# Designing a nanobody against a patch of mixed charge and grease

How does a small protein grip a surface that is greasy in one place, acidic in another and basic in a third? That is the problem posed by this site on Pathogenesis-related protein 1 from Moniliophthora. Greasy side chains need to be covered, while charged ones need partners of opposite sign. The binder is a nanobody, a single antibody domain that makes most of its contacts through three loops, CDR1, CDR2 and CDR3.

Everything here, structures and binding effects alike, is computed; nothing has been measured.

Residues are numbered sequentially along each chain, not by an antibody scheme.

Target sequence: MHLNVFLPLLSLSLALAAPTPRADDSNDSWLKPHNDERANHGAGNLTWSSDLASAAQDWANQCRFQTSDSNYGENVARGSGQFAPKDAVNLWLKDKQDYNSQNPSPSSWTQIVWKSTTQLGCAQAKCPTTNGDNQQDEQTFYVCYYDPAGNVRGAYNNNVQP

Starting nanobody: EVQLLESGGGLVQAGDSLRLSCAASGRTLSKYAMGWFRQAPGKEREFVAAISRNGGRTYYADSVKGRFTISRDNAKNTVYLQMNSLKPEDTAIYYCAAFGALSFEEFTSPADADYWGQGTQVTVSS

Predicted complex (target, then binder):
Amino acid sequence: MHLNVFLPLLSLSLALAAPTPRADDSNDSWLKPHNDERANHGAGNLTWSSDLASAAQDWANQCRFQTSDSNYGENVARGSGQFAPKDAVNLWLKDKQDYNSQNPSPSSWTQIVWKSTTQLGCAQAKCPTTNGDNQQDEQTFYVCYYDPAGNVRGAYNNNVQP
Amino acid sequence: EVQLLESGGGLVQAGDSLRLSCAASGRTLSKYAMGWFRQAPGKEREFVAAISRNGGRTYYADSVKGRFTISRDNAKNTVYLQMNSLKPEDTAIYYCAAFGALSFEEFTSPADADYWGQGTQVTVSS
């Protein structure tokens, strides 16, 4: 008598209550390293924009490893290994060492800490490449969009706290 | 599209100096990190030097440190490689490269370059 076969509904409920594997928390994986750096430099937290993320995904899917011609602020990175969103952000943060408040210039870091920027949207795509032996290889293209755009000439001292 | 054109190569004697130029057209170089690579016959293309978009960071292969200097003039849309104390081992075709995105390999891998020039021959006789 399989009357208790529907006890799998209770087991299914327990399975649904089981912790979901935490594989890739994409919004928080991008937001946390941005907002940690912003907190160290007097900038408010960014919030996620699904519109920016969708635009970033469209650009990433083109596999043209460079910035787009959009009006958003933009950071891009590429690599052949398994790199998390935080690794791409850390690569962009390396530009901090080049910042000079007496002669400011745009960088990936200045966009990350830009005080008047409020929204973030990011994406990545796996892009086929060749390795030099004409064998297929793969790189990941990372794209983040920022709105309002940072790196506005004349506005660095008001938007970038060293 | 960026088009890159190298110039300044030639035949020189060991100990001489040369200055290579890489002129760009199509887009401004100010959005690109730039590099110099070289390829001797029968060898793979190897990293020589790289420079960040604003010129604040420079990178050199160990074999050229102290002898070569990379620089850029974004107003002229040009990158330079000043090569001093040339050795026969510096004989190669020299290529200019542009990087559209930051790379975890920090511009030392030819696989990460998005645009290449046609190359200029440098020959150093003993």

On the target, Val76, Ala77, Phe83, Leu91 and Trp92 offer grease, Asp69, Asp87, Asp95 and Asp98 offer negative charge, and Arg78 and Lys94 offer positive charge. The starting nanobody lays CDR3 across the middle, while CDR1 and CDR2 reach the acids with arginines. This is the first baseline. Each design below is compared with the baseline of its moment, and replaces it only if predicted to bind better.

## Ala111 to Asp

Ala111 sits in CDR3 and uses its own backbone to hydrogen-bond target Arg78. We need a binder at least as good as the baseline. Does the Ala111 to Asp design clear that bar?

Yes, it is predicted to match it, no more, so the baseline stays. Asp111 loses that hydrogen bond and only grazes Arg78 and Asn131. Elsewhere, the binder's Glu1 gains a salt bridge with target Arg64. Perhaps that gain offsets the loss.

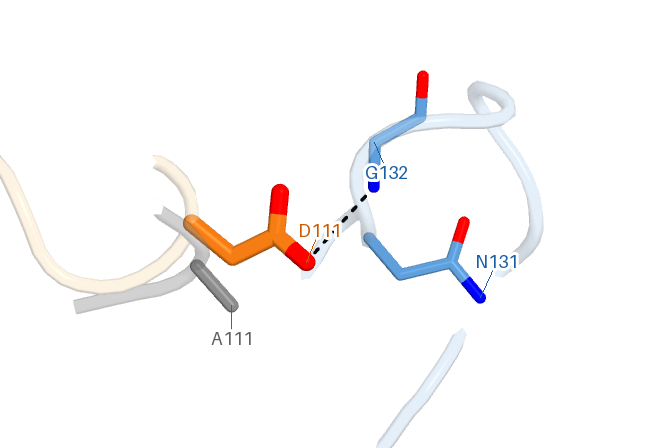
Ala111 to Asp in close-up, with the old side chain gray, the new one orange, and target residues Asn131 and Gly132 blue. These views use one predicted model apiece and draw its polar contacts as dashes; the text follows the consensus of the predictions, so the two can differ.

## Leu102 to Glu

Leu102, also in CDR3, pairs backbone to backbone with target Arg78 and rests on Leu91 and Trp92. Does the Leu102 to Glu design outperform the baseline at binding?

Yes, it is predicted to outperform, and it becomes the new baseline. Glu102 keeps the greasy neighbors, adds Ala77, and pairs its backbone with Val76 as well as Arg78. There are costs: it sits near Asp95, a like charge, and the binder's Arg57 loses its salt bridge with Asp98. The extra backbone pairing may outweigh them.

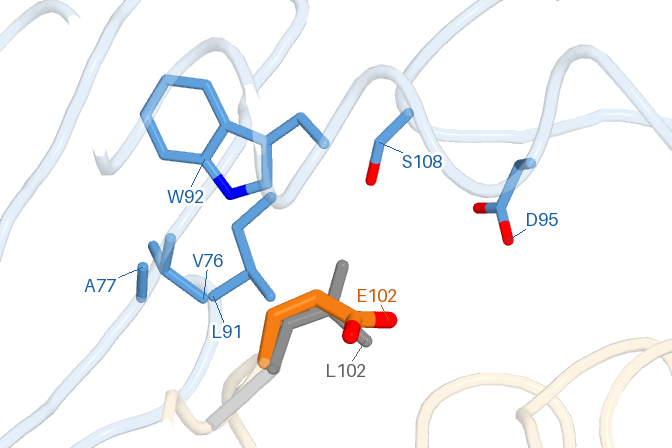
Leu102 to Glu, with target residues Val76, Ala77, Leu91, Trp92, Asp95 and Ser108.

## Asp112 to Glu

Asp112 is busy. Its backbone hydrogen-bonds target Arg78, while its side chain packs against that arginine, forms a salt bridge with it and hydrogen-bonds Gln139. Could we estimate whether Asp112 to Glu strengthens, weakens or preserves binding?

It preserves it, by this prediction, and the baseline stays. Glu112 keeps the backbone bond and the packing but loses the salt bridge and the link to Gln139. The acid is one carbon longer, with the same charge. Why losing two contacts costs so little is not clear from the contacts.

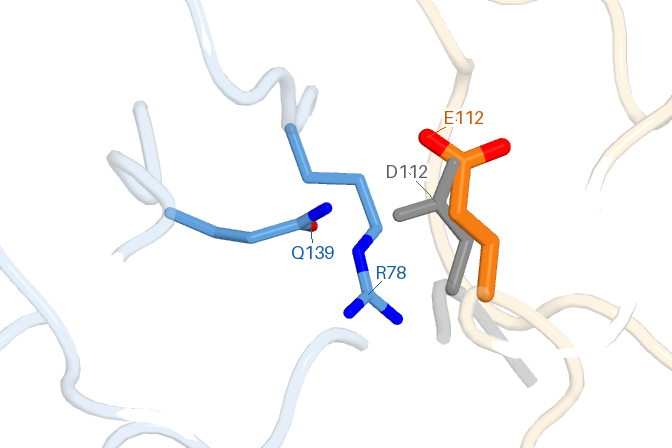
Asp112 to Glu, with target residues Arg78 and Gln139.

## Ala113 to Gly

Ala113, next along CDR3, makes only slight contact with target Arg78. If its methyl group is removed, in which direction does binding move?

In neither, according to the prediction; the baseline stays. Gly113 has no steady contact with the target. Nearby, the binder's Glu105 gains hydrogen bonds to Ser80 and Ala111 now packs against Asn131, while Asp112 stops packing on Arg78. A tiny side chain with little contact probably had little to lose.

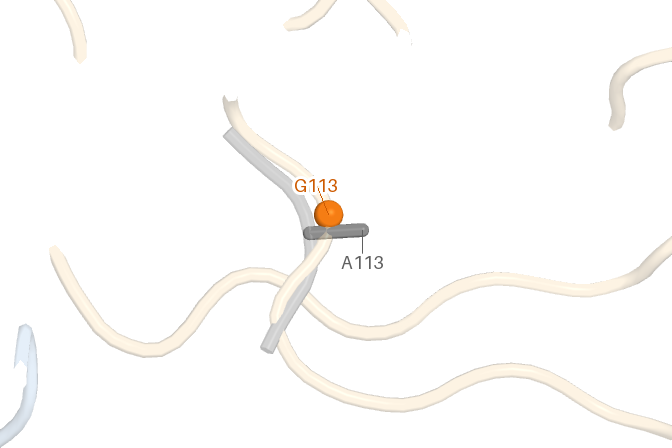
Ala113 to Gly, where no target residue is close enough to be drawn.

## Arg57 to His

Arg57 is in CDR2. In the current baseline it packs against target Lys94 and forms a salt bridge with Asp95. Evaluate Arg57 to His: better binder, worse binder or equivalent?

Worse binder, the prediction says, so arginine stays. His57 turns to Asp98, packing there and forming a hydrogen bond, and Glu105 gains one to Ser80. But the salt bridge with Asp95 is gone. Histidine is shorter and usually carries little positive charge, so it is likely a weaker partner for this acidic patch.

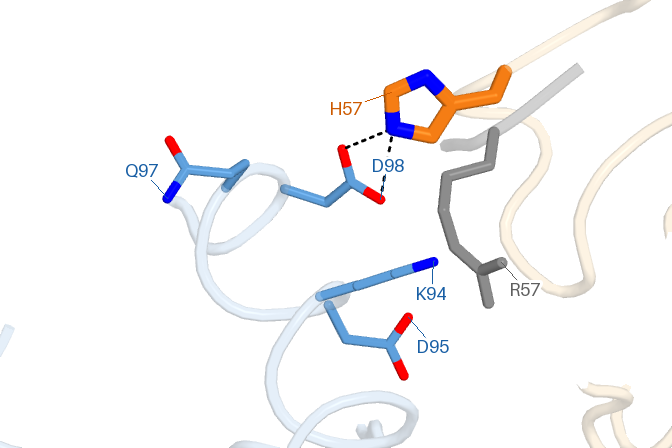
Arg57 to His, with target residues Lys94, Asp95, Gln97 and Asp98.

## Lys31 to Arg, Phe99 to Glu, Glu106 to Val, Ala111 to Gly

Now four mutations at once. Lys31 lightly touches target Thr67, and Phe99 has no steady contact. Glu106 forms a salt bridge with Lys94, and Ala111 holds Arg78 through its backbone. Is this design at least as good as the baseline?

No, it is predicted to fall far short, and the baseline stays. The model cannot settle on how the binder docks, so there are no new contacts to trust. Losing Glu106's charge opposite Lys94 may contribute, but four changes arrived together and none can be singled out.

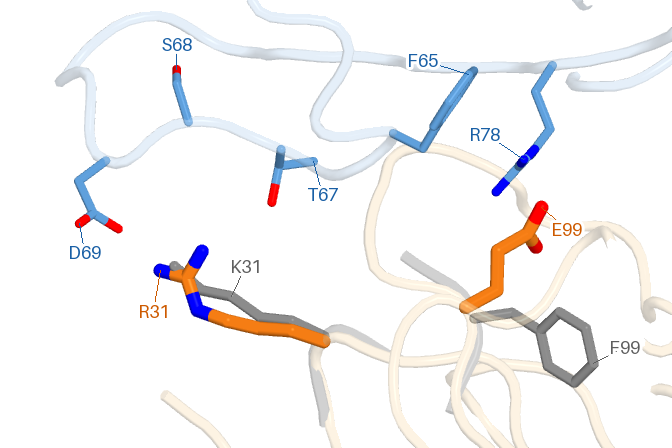
Lys31 to Arg and Phe99 to Glu, laid onto the earlier design's pose, with target residues Phe65, Thr67, Ser68, Asp69 and Arg78.

## Glu105 to Tyr

Glu105 in CDR3 just reaches target Ser80. Does exchanging its acid for an aromatic ring outperform the baseline?

No, it is predicted to underperform, and glutamate stays. Tyr105 has the same slight contact with Ser80, so the contacts do not explain the drop. The mutation removes a negative charge and adds bulk; either might matter.

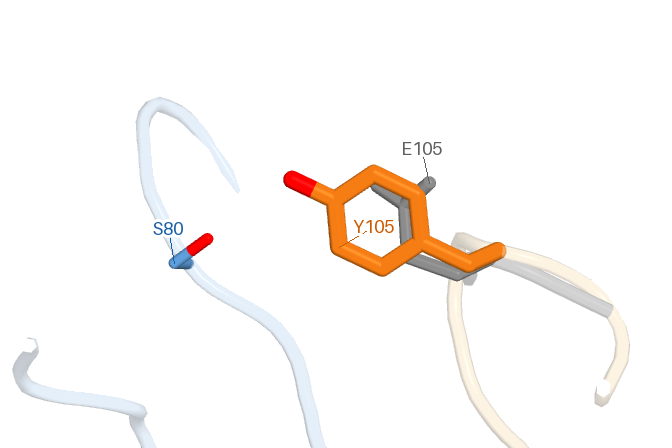
Glu105 to Tyr, with target residue Ser80.

## Ser103 to Asn

Ser103 is a small CDR3 residue that skims target Arg78 and Leu91. Would asparagine strengthen, weaken or preserve binding?

It weakens it, by this prediction, and serine stays. Asn103 skims the same two residues, so again the contact list offers no explanation. Asparagine is larger, and a tight spot may tolerate that poorly.

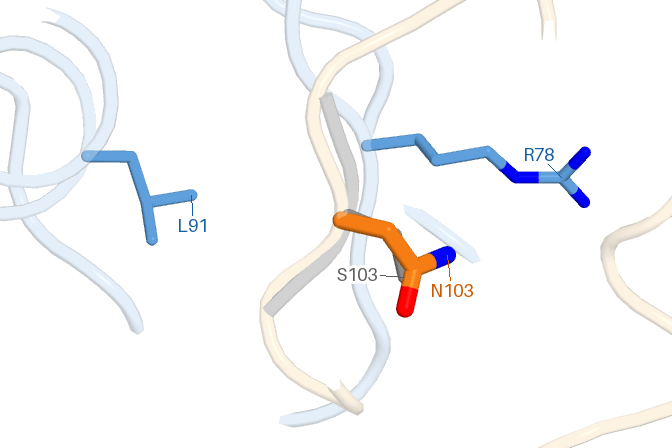
Ser103 to Asn, with target residues Arg78 and Leu91.

## Phe104 to Arg

Phe104 is the greasy anchor of CDR3. It pairs its backbone with target Arg78 and packs on Arg78, Gly79, Phe83, Asp87, Ala88, Leu91 and Tyr142. Replace it with arginine, and which way does predicted binding go?

Upward: this design is predicted to bind better and becomes the baseline. That may surprise, since Arg104 keeps only the packing on Phe83. Other contacts appear, though: the binder's Arg27 hydrogen-bonds the backbone of Thr67, Tyr32 packs on Gln66, and Ala101 packs on Phe65. Glu102 lets go of Ala77. A positive charge near acidic Asp87 is a plausible part of the benefit.

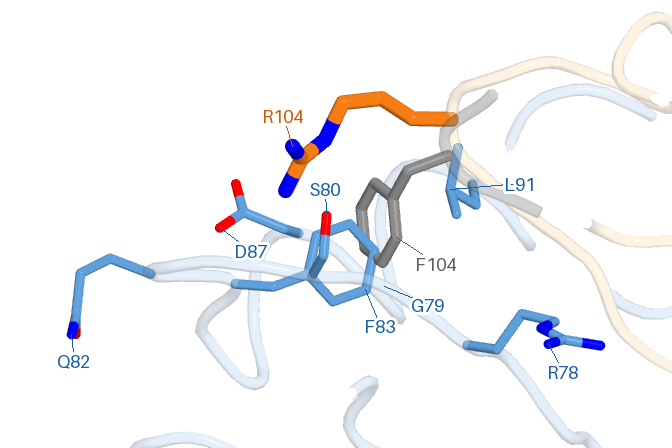
Phe104 to Arg, with target residues including Arg78, Ser80, Phe83, Asp87 and Leu91.

## Lys31 to Gly, Tyr32 to Val, Ala101 to Leu, Ser103 to Asn

Of these four residues, Lys31 and Ser103 touch the target only lightly. Tyr32 hydrogen-bonds and packs on target Gln66. Ala101 pairs its backbone with Phe65 and nestles against Phe65, Val76, Ala77 and Arg78. Better binder, worse binder or equivalent?

A far worse binder, the prediction says; the baseline stays. No docking pose emerges that can be relied on. The loss of tyrosine's ring and hydroxyl and the added bulk at 101 are both suspects, but the combination cannot separate them.

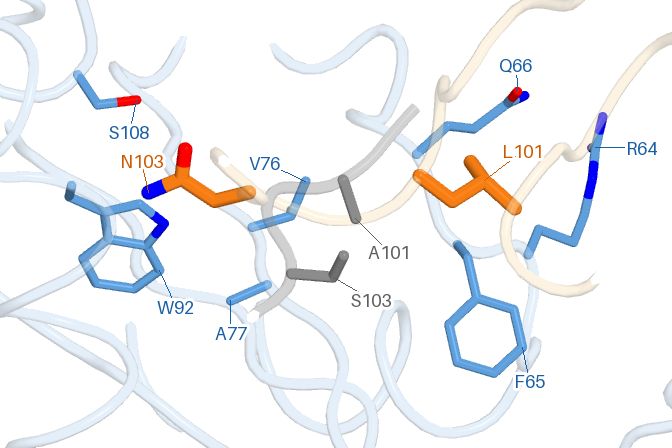
Ala101 to Leu and Ser103 to Asn, laid onto the earlier design's pose, with target residues including Phe65, Gln66, Val76, Ala77 and Trp92.

## Tyr32 to Pro

Here Tyr32 changes alone, putting at stake its hydrogen bond and its packing on target Gln66. Does the Tyr32 to Pro design hold the baseline's level?

No, it falls far short in the prediction, and tyrosine stays. This one mutation is enough to leave the model without a dependable pose. Proline has neither the ring nor the hydroxyl, and it stiffens the backbone, so the loop itself may also be disturbed.

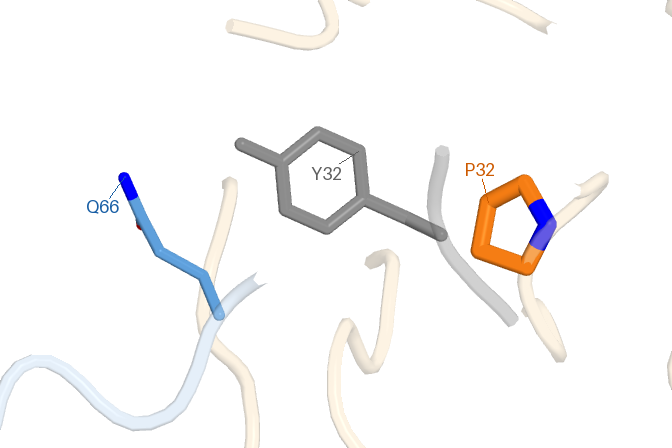
Tyr32 to Pro, with target residue Gln66.

## Ser103 to Gln

Back to Ser103, still skimming target Arg78 and Leu91. Does a longer amide, glutamine, outperform the baseline?

No, it is predicted to underperform, and serine stays. Gln103 itself touches the same two residues, but its neighbors shift. Arg27 packs on Gln66 and Glu102 on Ala77, while Tyr32 loses its packing on Gln66, Ala101 its backbone pairing with Phe65, and Asp112 its packing on Arg78. As with asparagine, extra size is the likeliest complaint.

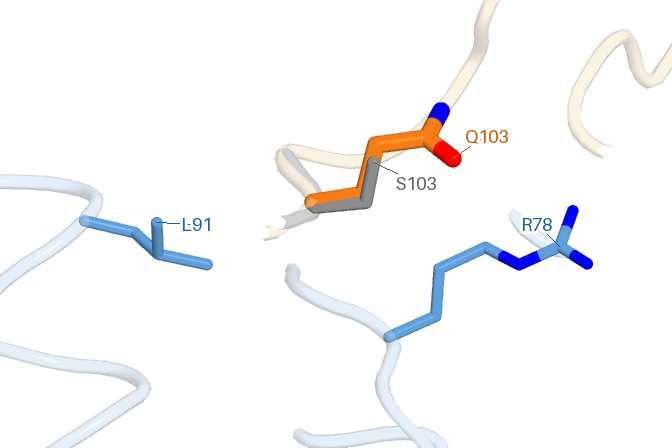
Ser103 to Gln, with target residues Arg78 and Leu91.

## Thr28 to Ser, Arg53 to Trp, Glu102 to Gln, Ala111 to Asp

Thr28 has no steady contact. Arg53, in CDR2, hydrogen-bonds target Ser108. Glu102 pairs with Val76 and Arg78 and covers Leu91 and Trp92, with Asp95 uncomfortably near. Ala111 now barely meets Arg78 and Asn131. Do these four together strengthen, weaken or preserve binding?

They strengthen it, by this prediction, and the design becomes the baseline. Gln102 keeps the pairing and packing without the like charge beside Asp95, which may help. Asp111 packs on Asn131, and its side chain hydrogen-bonds the backbone of Gly132. Arg57 adds packing on Gln97, though Glu44 now lies near Asp133, a like charge. Ser28 and Trp53 make no steady contact. The credit belongs to the set.

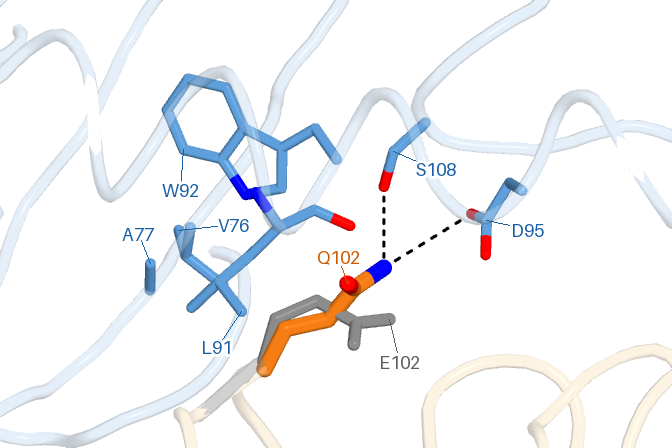
Glu102 to Gln, with target residues Val76, Ala77, Leu91, Trp92, Asp95 and Ser108.

## Ser103 to Phe, Glu106 to Pro, Asp111 to Asn, Tyr115 to Pro

Ser103 still grazes target Arg78 and Leu91. Glu106 packs on Lys94 and forms a salt bridge with it, Asp111 holds Asn131 and Gly132, and Tyr115 packs on and hydrogen-bonds Gln66. What direction does binding take when all four change?

Sharply downward, in the prediction, and the baseline stays. The docking can no longer be placed with confidence. Two prolines in CDR3 could well upset its shape, but no single mutation can be blamed.

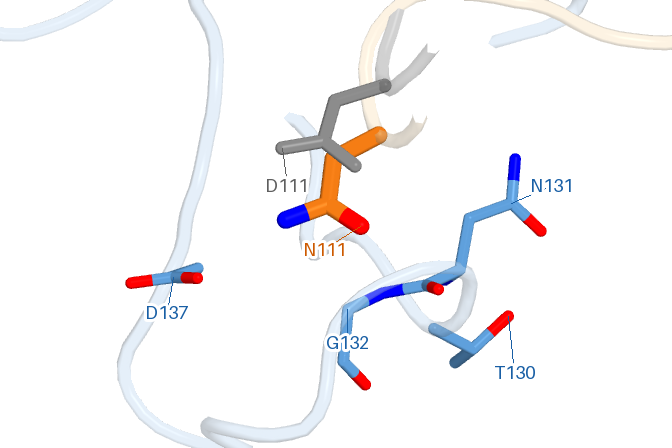
Asp111 to Asn, with target residues Thr130, Asn131, Gly132 and Asp137.

## Arg27 to Lys, Tyr32 to Ser, Gln102 to Lys, Arg104 to Asp

Arg27 forms a salt bridge with target Asp69 and hydrogen-bonds Gln66 and Thr67; Tyr32 hydrogen-bonds Gln66. Gln102 pairs with Val76 and Arg78 over Leu91 and Trp92. Arg104 now forms a salt bridge with Asp87, packs on Phe83 and hydrogen-bonds the backbones of Ser80 and Gln82. Better, worse or equivalent?

Far worse, by prediction, so the baseline stays, and again no pose is trustworthy. Asp104 would set a negative charge where Arg104 met Asp87, a likely handicap, though its share cannot be isolated.

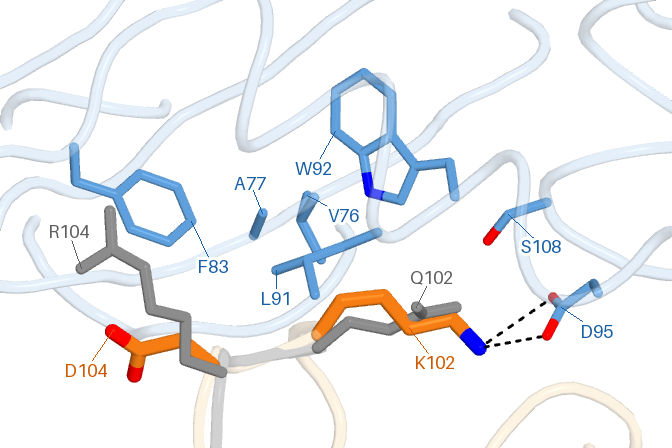
Gln102 to Lys and Arg104 to Asp, with target residues including Val76, Phe83, Leu91, Trp92 and Asp95.

## Trp53 to Arg, Gln102 to Phe, Arg104 to Phe, Glu106 to Val

Trp53 has no steady contact. Gln102 pairs with target Val76 and Arg78, Arg104 engages Asp87 and Phe83, and Glu106 grips Lys94. Can a greasier CDR3 at least match the baseline?

No, it is predicted to fall far short, and the baseline stays. The pose is lost once more. Both Arg104 and Glu106 give up charges that had opposite partners, which may be costly, but the four changes cannot be untangled.

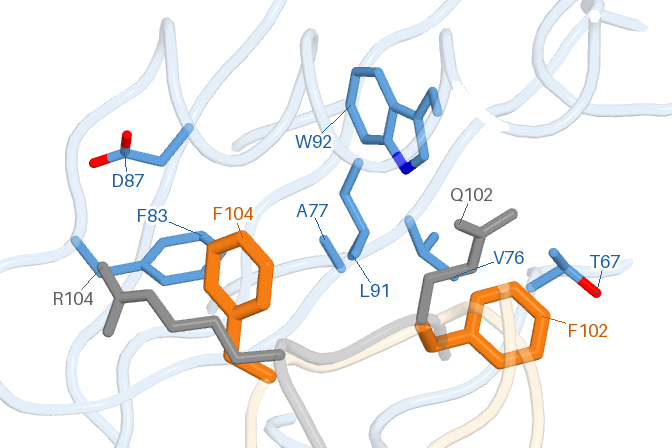
Gln102 to Phe and Arg104 to Phe, with target residues including Val76, Phe83, Asp87, Leu91 and Trp92.

## The design that remains

The best design overall is the one carrying Ser28, Trp53, Gln102, Arg104 and Asp111. It is predicted to bind far better than the starting nanobody, with a confidently modelled interface.

Final nanobody: EVQLLESGGGLVQAGDSLRLSCAASGRSLSKYAMGWFRQAPGKEREFVAAISWNGGRTYYADSVKGRFTISRDNAKNTVYLQMNSLKPEDTAIYYCAAFGAQSREEFTSPDDADYWGQGTQVTVSS

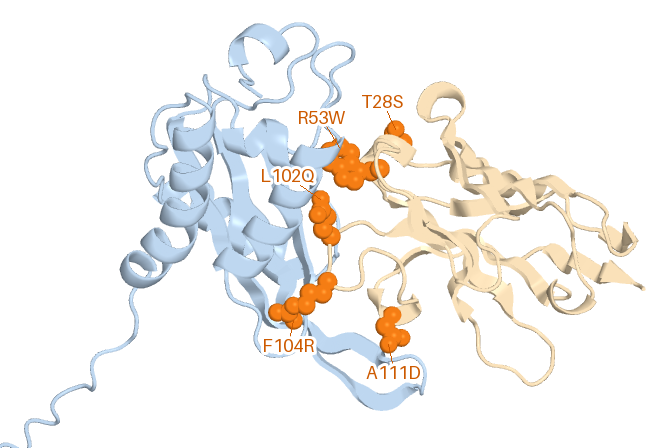
The whole final complex, target pale blue and binder pale orange, with side chains that differ from the start as orange spheres.

## What does this target want from a binder?

The predictions favor opposite charges in the right places. On the binder, Arg57 suits Asp95 and Asp98, and histidine there is worse. Arg104 suits the area around Asp87 and Phe83 better than phenylalanine did. Arg27 facing Asp69 and Glu106 facing Lys94 look worth keeping, though both were changed only within groups.

They also favor Tyr32 against Gln66; proline alone undoes the prediction there. Position 102 wants a side chain that can lie over Leu91 and Trp92 while its backbone pairs with the target. Glutamate beats leucine, and neutral glutamine belongs to the best design, though its own share is unproven.

Keep position 103 small: asparagine and glutamine each weaken predicted binding. Keep Glu105 rather than tyrosine, even though the contacts do not say why. Positions 112 and 113 are more forgiving, at least of glutamate and glycine respectively. Asp111 is neutral alone but part of a winning set.

What should be avoided? Proline at 32, bulk at 103, and, more tentatively, trading charged CDR3 residues for greasy ones or breaking several contacts at once.